The target is a bacterial barstar (barnase inhibitor) domain-containing protein.

Target sequence: MKKEITIDGNRIYDKKSFYEEINRVFMYNEEWKLGESLDALDDLFYGGFGCVKVNEEVRLIWKNFKENQQLFGYDFTLNFYREKLQNPQMFDSKLIEKRLKELEEGKGMTYFDMILAIISEHPTIELVKK

Starting nanobody, numbered sequentially along the chain: EVQLVESGGGLVQPGGSLRLSCAASGFGLRRYTMSWVRQAPGKGLEWIGEINSDGSTNYNPSLKSLVTISRDNSKNTLYLQMNSLRAEDTATYYCTAELLKSWDFGGSMEYWGQGTTVTVSS

All structures and binding effects described here are computed; none is measured in a laboratory.

## Design 1: Trp103

Changing the binder's tryptophan 103 to leucine, in CDR3, leaves predicted binding about the same, so the starting sequence remains the working design. The tryptophan lies against target Leu38, Asp42, Ala117, Ile118 and Glu121. The leucine variant cannot be placed reliably, so the contacts do not explain why losing the large ring is tolerated.

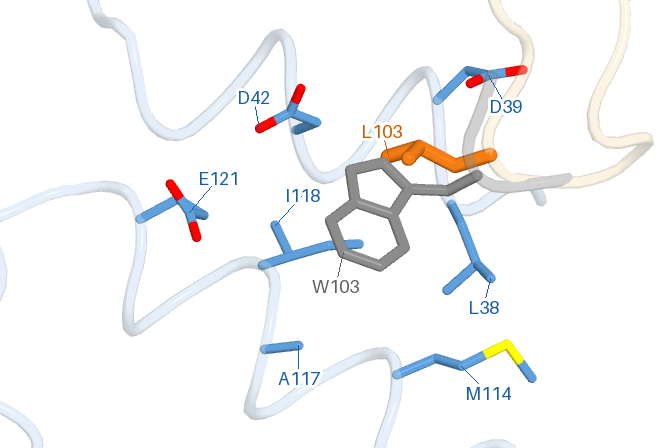
Tryptophan 103 to leucine, with the old side chain gray, the new one orange and target residues blue, including Leu38, Asp42 and Ile118. Throughout, dashed lines are the polar contacts of just the one model drawn; some don't hold up in repeat predictions, and the text doesn't count them.

## Design 2: Asp104 and Gly107

Changing aspartate 104 to lysine and glycine 107 to alanine, both in CDR3, is expected to hurt. Asp104 hydrogen-bonds to the backbone of target Leu38 and Asp39, while Gly107 only grazes target Leu95. Lysine cannot accept such bonds, a plausible cost, but the new pose is uncertain and neither change is tested alone.

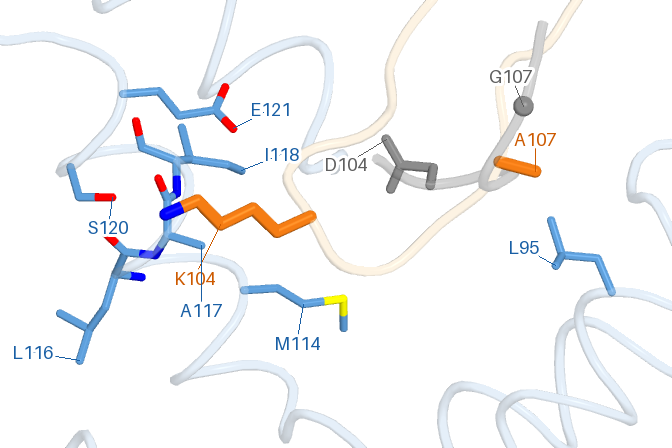
Aspartate 104 to lysine and glycine 107 to alanine, overlaid on the earlier pose, with target Leu95, Met114 and Glu121.

## Design 3: Asp104

With aspartate 104 to serine alone, the design comes out behind in the prediction. Serine removes a negative charge close to target Asp39, which looks attractive on paper. No dependable pose emerges, but the aspartate's bonds to the target backbone may outweigh that repulsion.

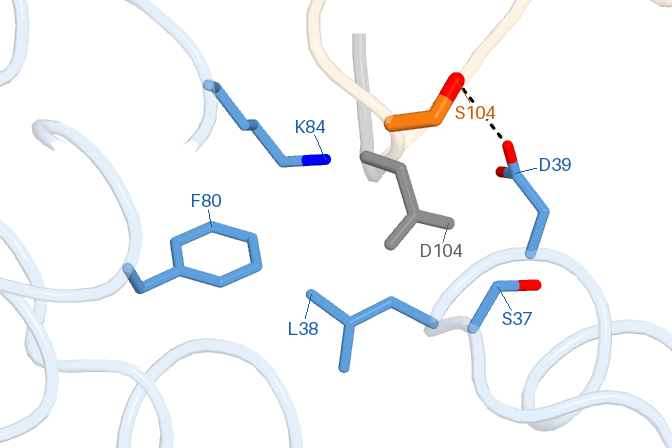
Aspartate 104 to serine, with target Ser37, Leu38 and Asp39.

## Design 4: Asp104

Changing aspartate 104 to tyrosine is predicted to diminish binding. The ring's placement is unresolved, though it probably cannot reproduce the compact carboxylate's hydrogen bonds at target Leu38 and Asp39.

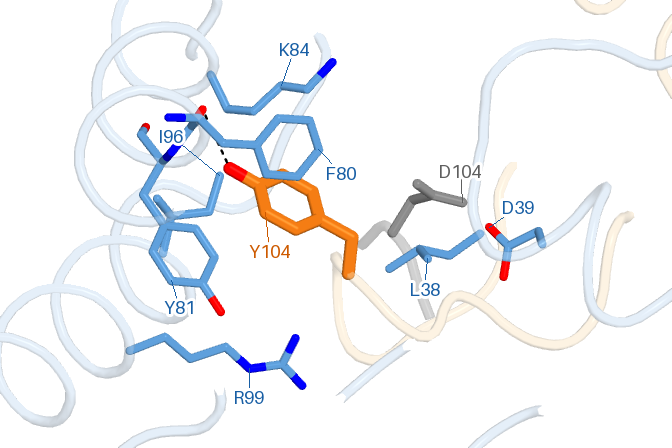
Aspartate 104 to tyrosine, with target Leu38, Asp39 and Phe80.

## Design 5: Phe27

In CDR1, phenylalanine 27 to leucine makes no real difference to the prediction and is not kept. The phenylalanine only brushes target Trp32, Leu34 and Asp43, and leucine stays similarly peripheral beside Trp32 and Asp43.

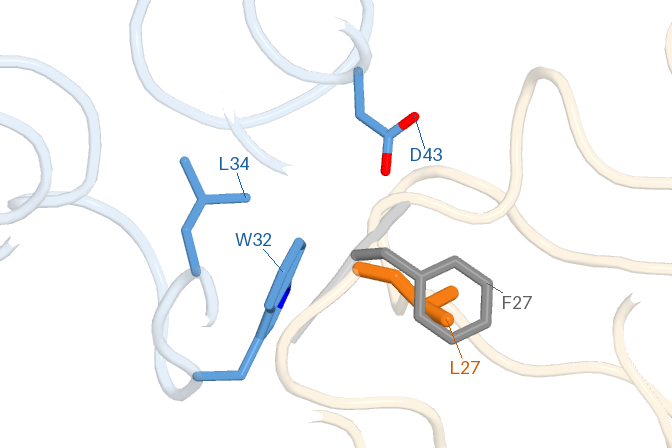
Phenylalanine 27 to leucine, with target Trp32, Leu34 and Asp43.

## Design 6: Arg30 and Asp104

Combining arginine 30 to leucine with aspartate 104 to isoleucine comes out level in the prediction, so the working design stands. Arg30, in CDR1, rests against target Val54, and Asp104 bonds to the target backbone. Without a trustworthy new pose, it is unclear whether both changes are tolerated or one offsets the other.

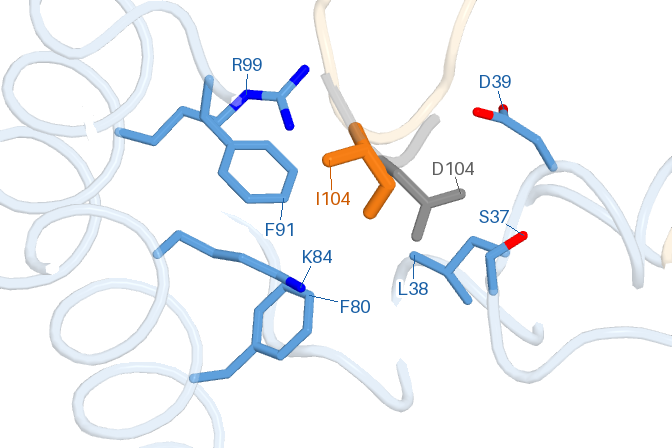
Aspartate 104 to isoleucine, with target Ser37, Leu38 and Asp39.

## Design 7: Ser102

Changing serine 102 to lysine in CDR3 is predicted to boost binding greatly, and this becomes the working design. Serine hydrogen-bonds to target Asp39. Lysine bonds to that residue through its backbone, while its long, positive side chain reaches target Glu121 to form a salt bridge.

Matching this acidic surface probably drives the gain, though neighbours also adjust. Binder Asp104 gains hydrogen bonds to target Ser37 and Asp39, for example, while binder Trp103 loses its hydrogen bond to target Asp42.

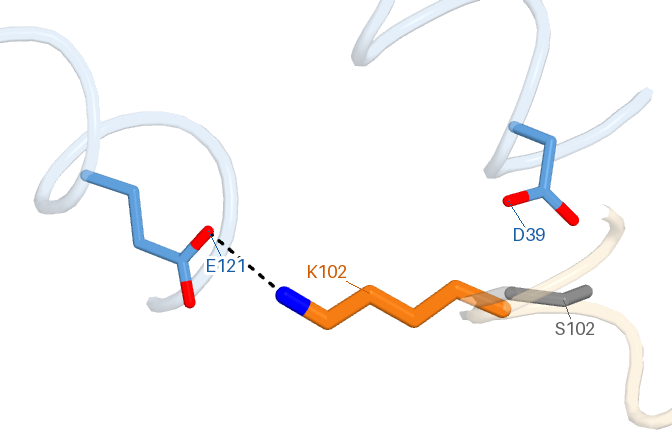
Serine 102 to lysine, with target Asp39 and Glu121.

## Design 8: Phe27

When phenylalanine 27 to leucine is made with Lys102 present, the modelled interface deteriorates sharply. Phe27 makes only glancing contact with target Trp32 and Asp43, and the variant has no reliable placement, so the contacts offer no explanation. A change that is neutral in one background need not be neutral in another.

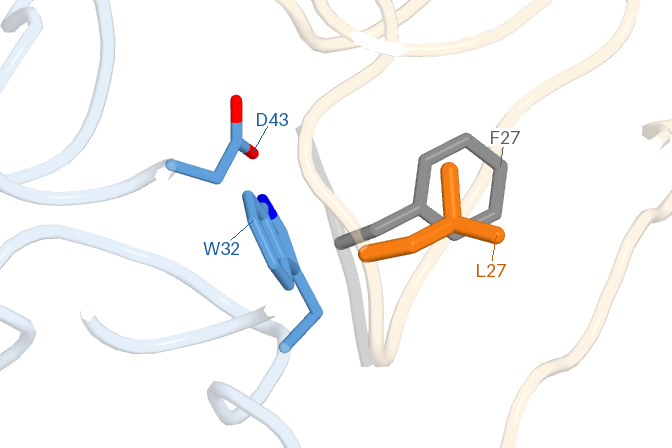
Phenylalanine 27 to leucine, with target Trp32 and Asp43.

## Design 9: Arg30

Changing arginine 30 to asparagine puts the design far behind in the prediction. Arginine hydrogen-bonds to the backbone of target Gly47 and leans on Val54. Asparagine seems too short to do either and merely skims the target loop from Gly47 to Phe49. Binder Gly28 also loses its backbone hydrogen bond to target Asp43.

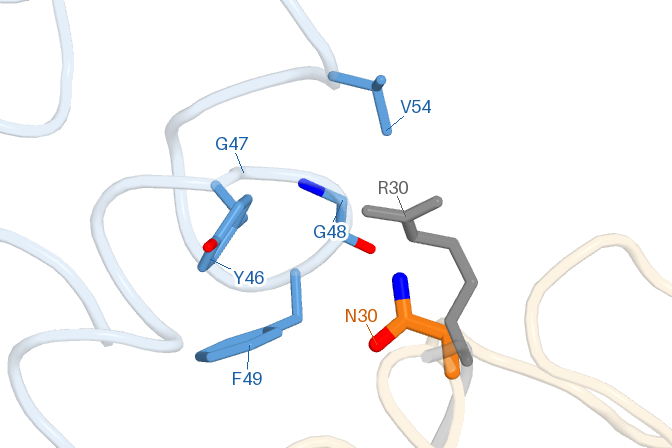
Arginine 30 to asparagine, with target Gly47, Phe49 and Val54.

## Design 10: Asp104

Aspartate 104 to serine, now alongside Lys102, is again expected to hurt. Serine hydrogen-bonds to target Asp39 but gives up the aspartate's bonds to Ser37 and to the backbone of Leu38 and Asp39. These target residues sit at the start of a helix, where exposed backbone NH groups generally welcome a carboxylate. That may explain why an acid works so close to another acid.

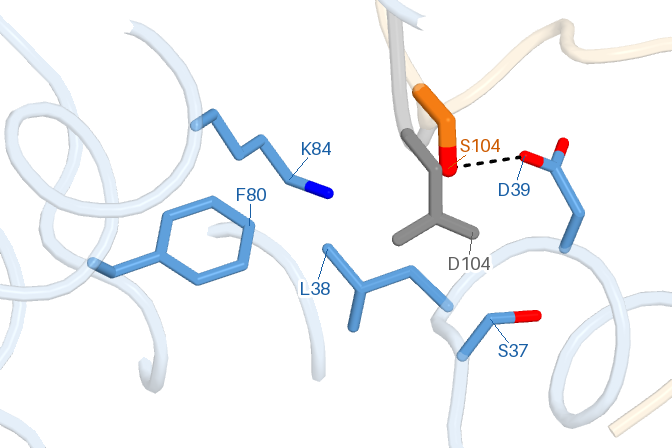
Aspartate 104 to serine, with target Ser37, Leu38 and Asp39.

## Design 11: Gly28 and Trp103

Together, glycine 28 to tyrosine and tryptophan 103 to aspartate are predicted to diminish binding severely. Beforehand, the Gly28 backbone bonds to target Asp43, and Trp103 covers target Leu38, Ala117 and Ile118. The new arrangement is uncertain. Aspartate could leave that hydrophobic patch bare and repel nearby acids, or tyrosine could crowd CDR1, and the effects cannot be separated.

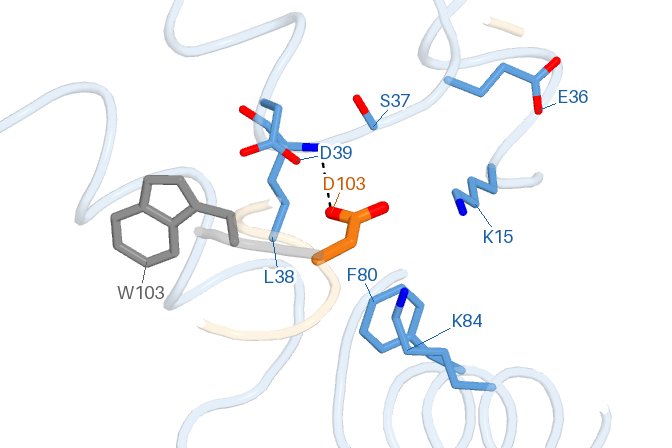
Tryptophan 103 to aspartate, with target Ser37, Leu38 and Asp39.

## Design 12: Lys101

With lysine 101 to tyrosine in CDR3, the modelled interface improves, and the change joins the working design. Lysine hardly reaches target Ser37 and Asp39, whereas tyrosine settles against Asp39. Binder Trp103 gains contact with target Glu121, and binder Met109 with target Met90, although some contacts elsewhere drop away. A ring that packs appears more useful here than a charge with no salt bridge.

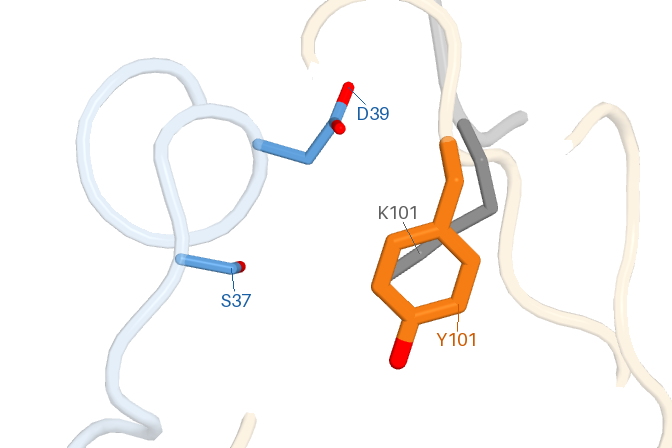
Lysine 101 to tyrosine, with target Ser37 and Asp39.

## Design 13: Arg30 and Asp104

Pairing arginine 30 to lysine with aspartate 104 to arginine comes out far behind in the prediction. Both original side chains hydrogen-bond to the target backbone, Arg30 at Gly47 and Asp104 at Leu38. Arginine is a poor partner for backbone NH groups, but with no credible pose for the variant, either change could be responsible.

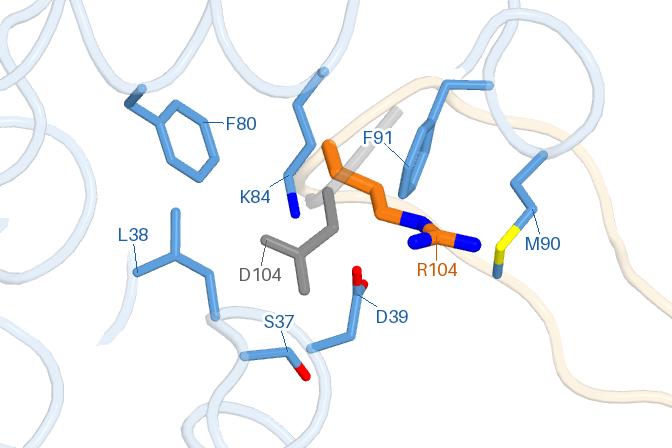
Aspartate 104 to arginine, with target Ser37, Leu38 and Asp39.

## Design 14: Tyr101

Changing tyrosine 101 to tryptophan is expected to hurt, so tyrosine stays. The larger ring touches target Ser37 as well as Asp39. However, binder Tyr32 loses its hydrogen bond to target Asp43, and binder Phe105 loses contact with target Met114. The extra bulk may shift how the loops sit.

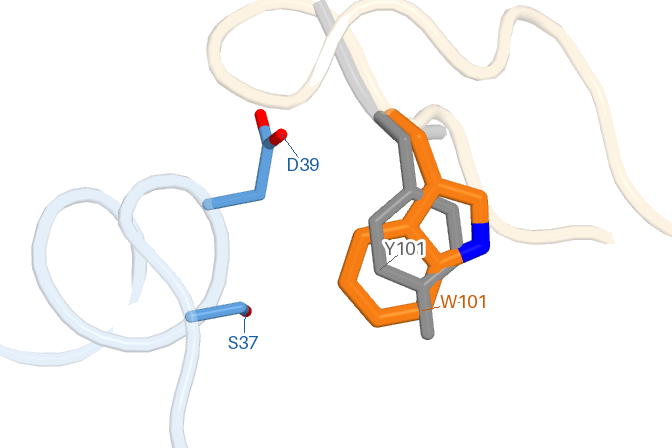
Tyrosine 101 to tryptophan, with target Ser37 and Asp39.

## Design 15: Tyr32 and Phe105

Changing tyrosine 32 to lysine and phenylalanine 105 to tyrosine is predicted to boost binding, and both are carried forward. In CDR1, Lys32 replaces a hydrogen bond to target Asp43 with a salt bridge. In CDR3, Phe105 lies against a broad target patch including Phe80, Tyr81, Leu95 and Ile96, while Tyr105 meets just Phe91 and Ile96. The backbones of binder Lys102 and Trp103 also gain hydrogen bonds to target Arg99. The salt bridge is an appealing explanation, but neither change is isolated.

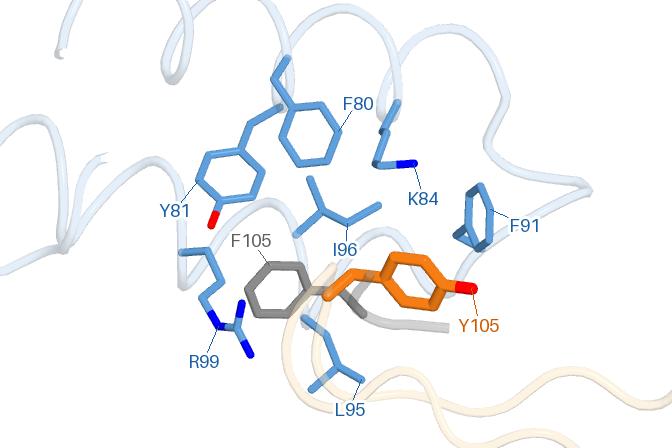
Phenylalanine 105 to tyrosine, with target Phe80, Tyr81, Phe91 and Ile96.

## Design 16: Lys102 and Tyr105

Lysine 102 to tyrosine with tyrosine 105 to serine leaves predicted binding essentially unchanged, and neither is kept. Tyr102 preserves the backbone hydrogen bonds to target Asp39 and Arg99. The lysine no longer shows its salt bridge to target Glu121 in the working design, which may be why it can be replaced. Ser105 keeps contact with target Phe91 and trades Ile96 for Lys84.

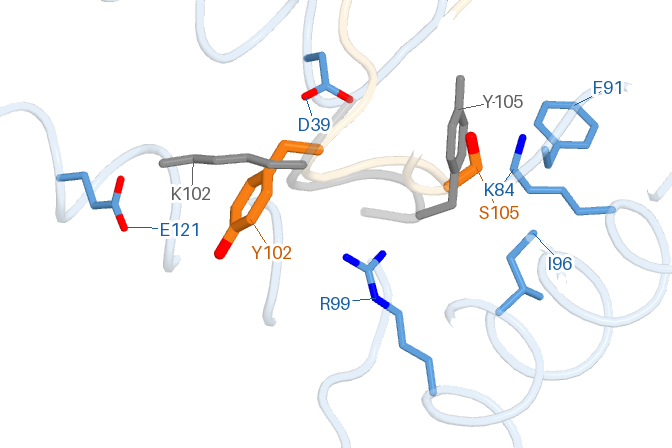
Lysine 102 to tyrosine and tyrosine 105 to serine, with target Asp39, Lys84, Phe91 and Arg99.

## What the predictions favor

The best overall is design 15, which comes out far ahead of the start in the prediction and has a confidently modelled interface. It carries Lys32, Tyr101, Lys102 and Tyr105.

Final sequence: EVQLVESGGGLVQPGGSLRLSCAASGFGLRRKTMSWVRQAPGKGLEWIGEINSDGSTNYNPSLKSLVTISRDNSKNTLYLQMNSLRAEDTATYYCTAELLYKWDYGGSMEYWGQGTTVTVSS

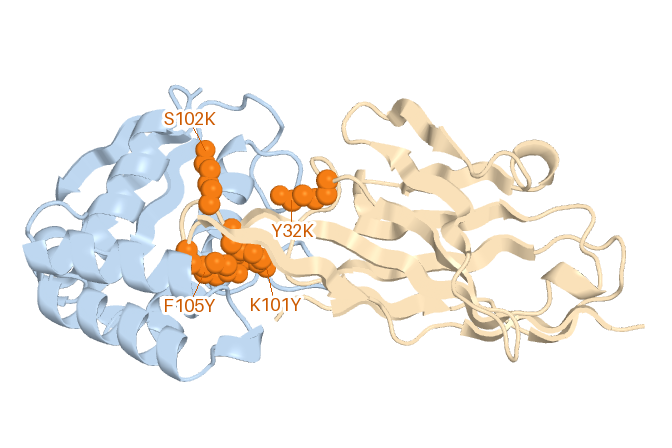
The final complex, with the target pale blue, the binder pale orange and side chains that differ from the start as orange spheres.

The predictions favor a binder that meets the target's acidic helix, around Asp39 and Asp43, with well-placed positive charges while covering the hydrophobic surface beside it. In CDR1, Arg31 and Lys32 form salt bridges with target Asp43, and the long Arg30 reaches target Val54. In CDR3, tyrosine suits position 101 better than lysine or tryptophan. Lysine at 102 gives a large predicted gain over serine, although its final contacts run through the backbone.

Binder Trp103 covers target Leu38, Met114, Ala117 and Ile118, and the neutral result with leucine suggests that hydrophobic character matters more there than the ring itself. Binder Asp104 holds the target backbone at Leu38 and Asp39, and no design replacing it comes out ahead. Position 105, against target Phe91, appears more permissive.

The predictions argue against removing Asp104 merely because another acid is near, shortening Arg30 to asparagine, or assuming that the lightly contacting Phe27 is free to change. An acid at 103 and bulk at 28 are also suspect, though they are tested only together.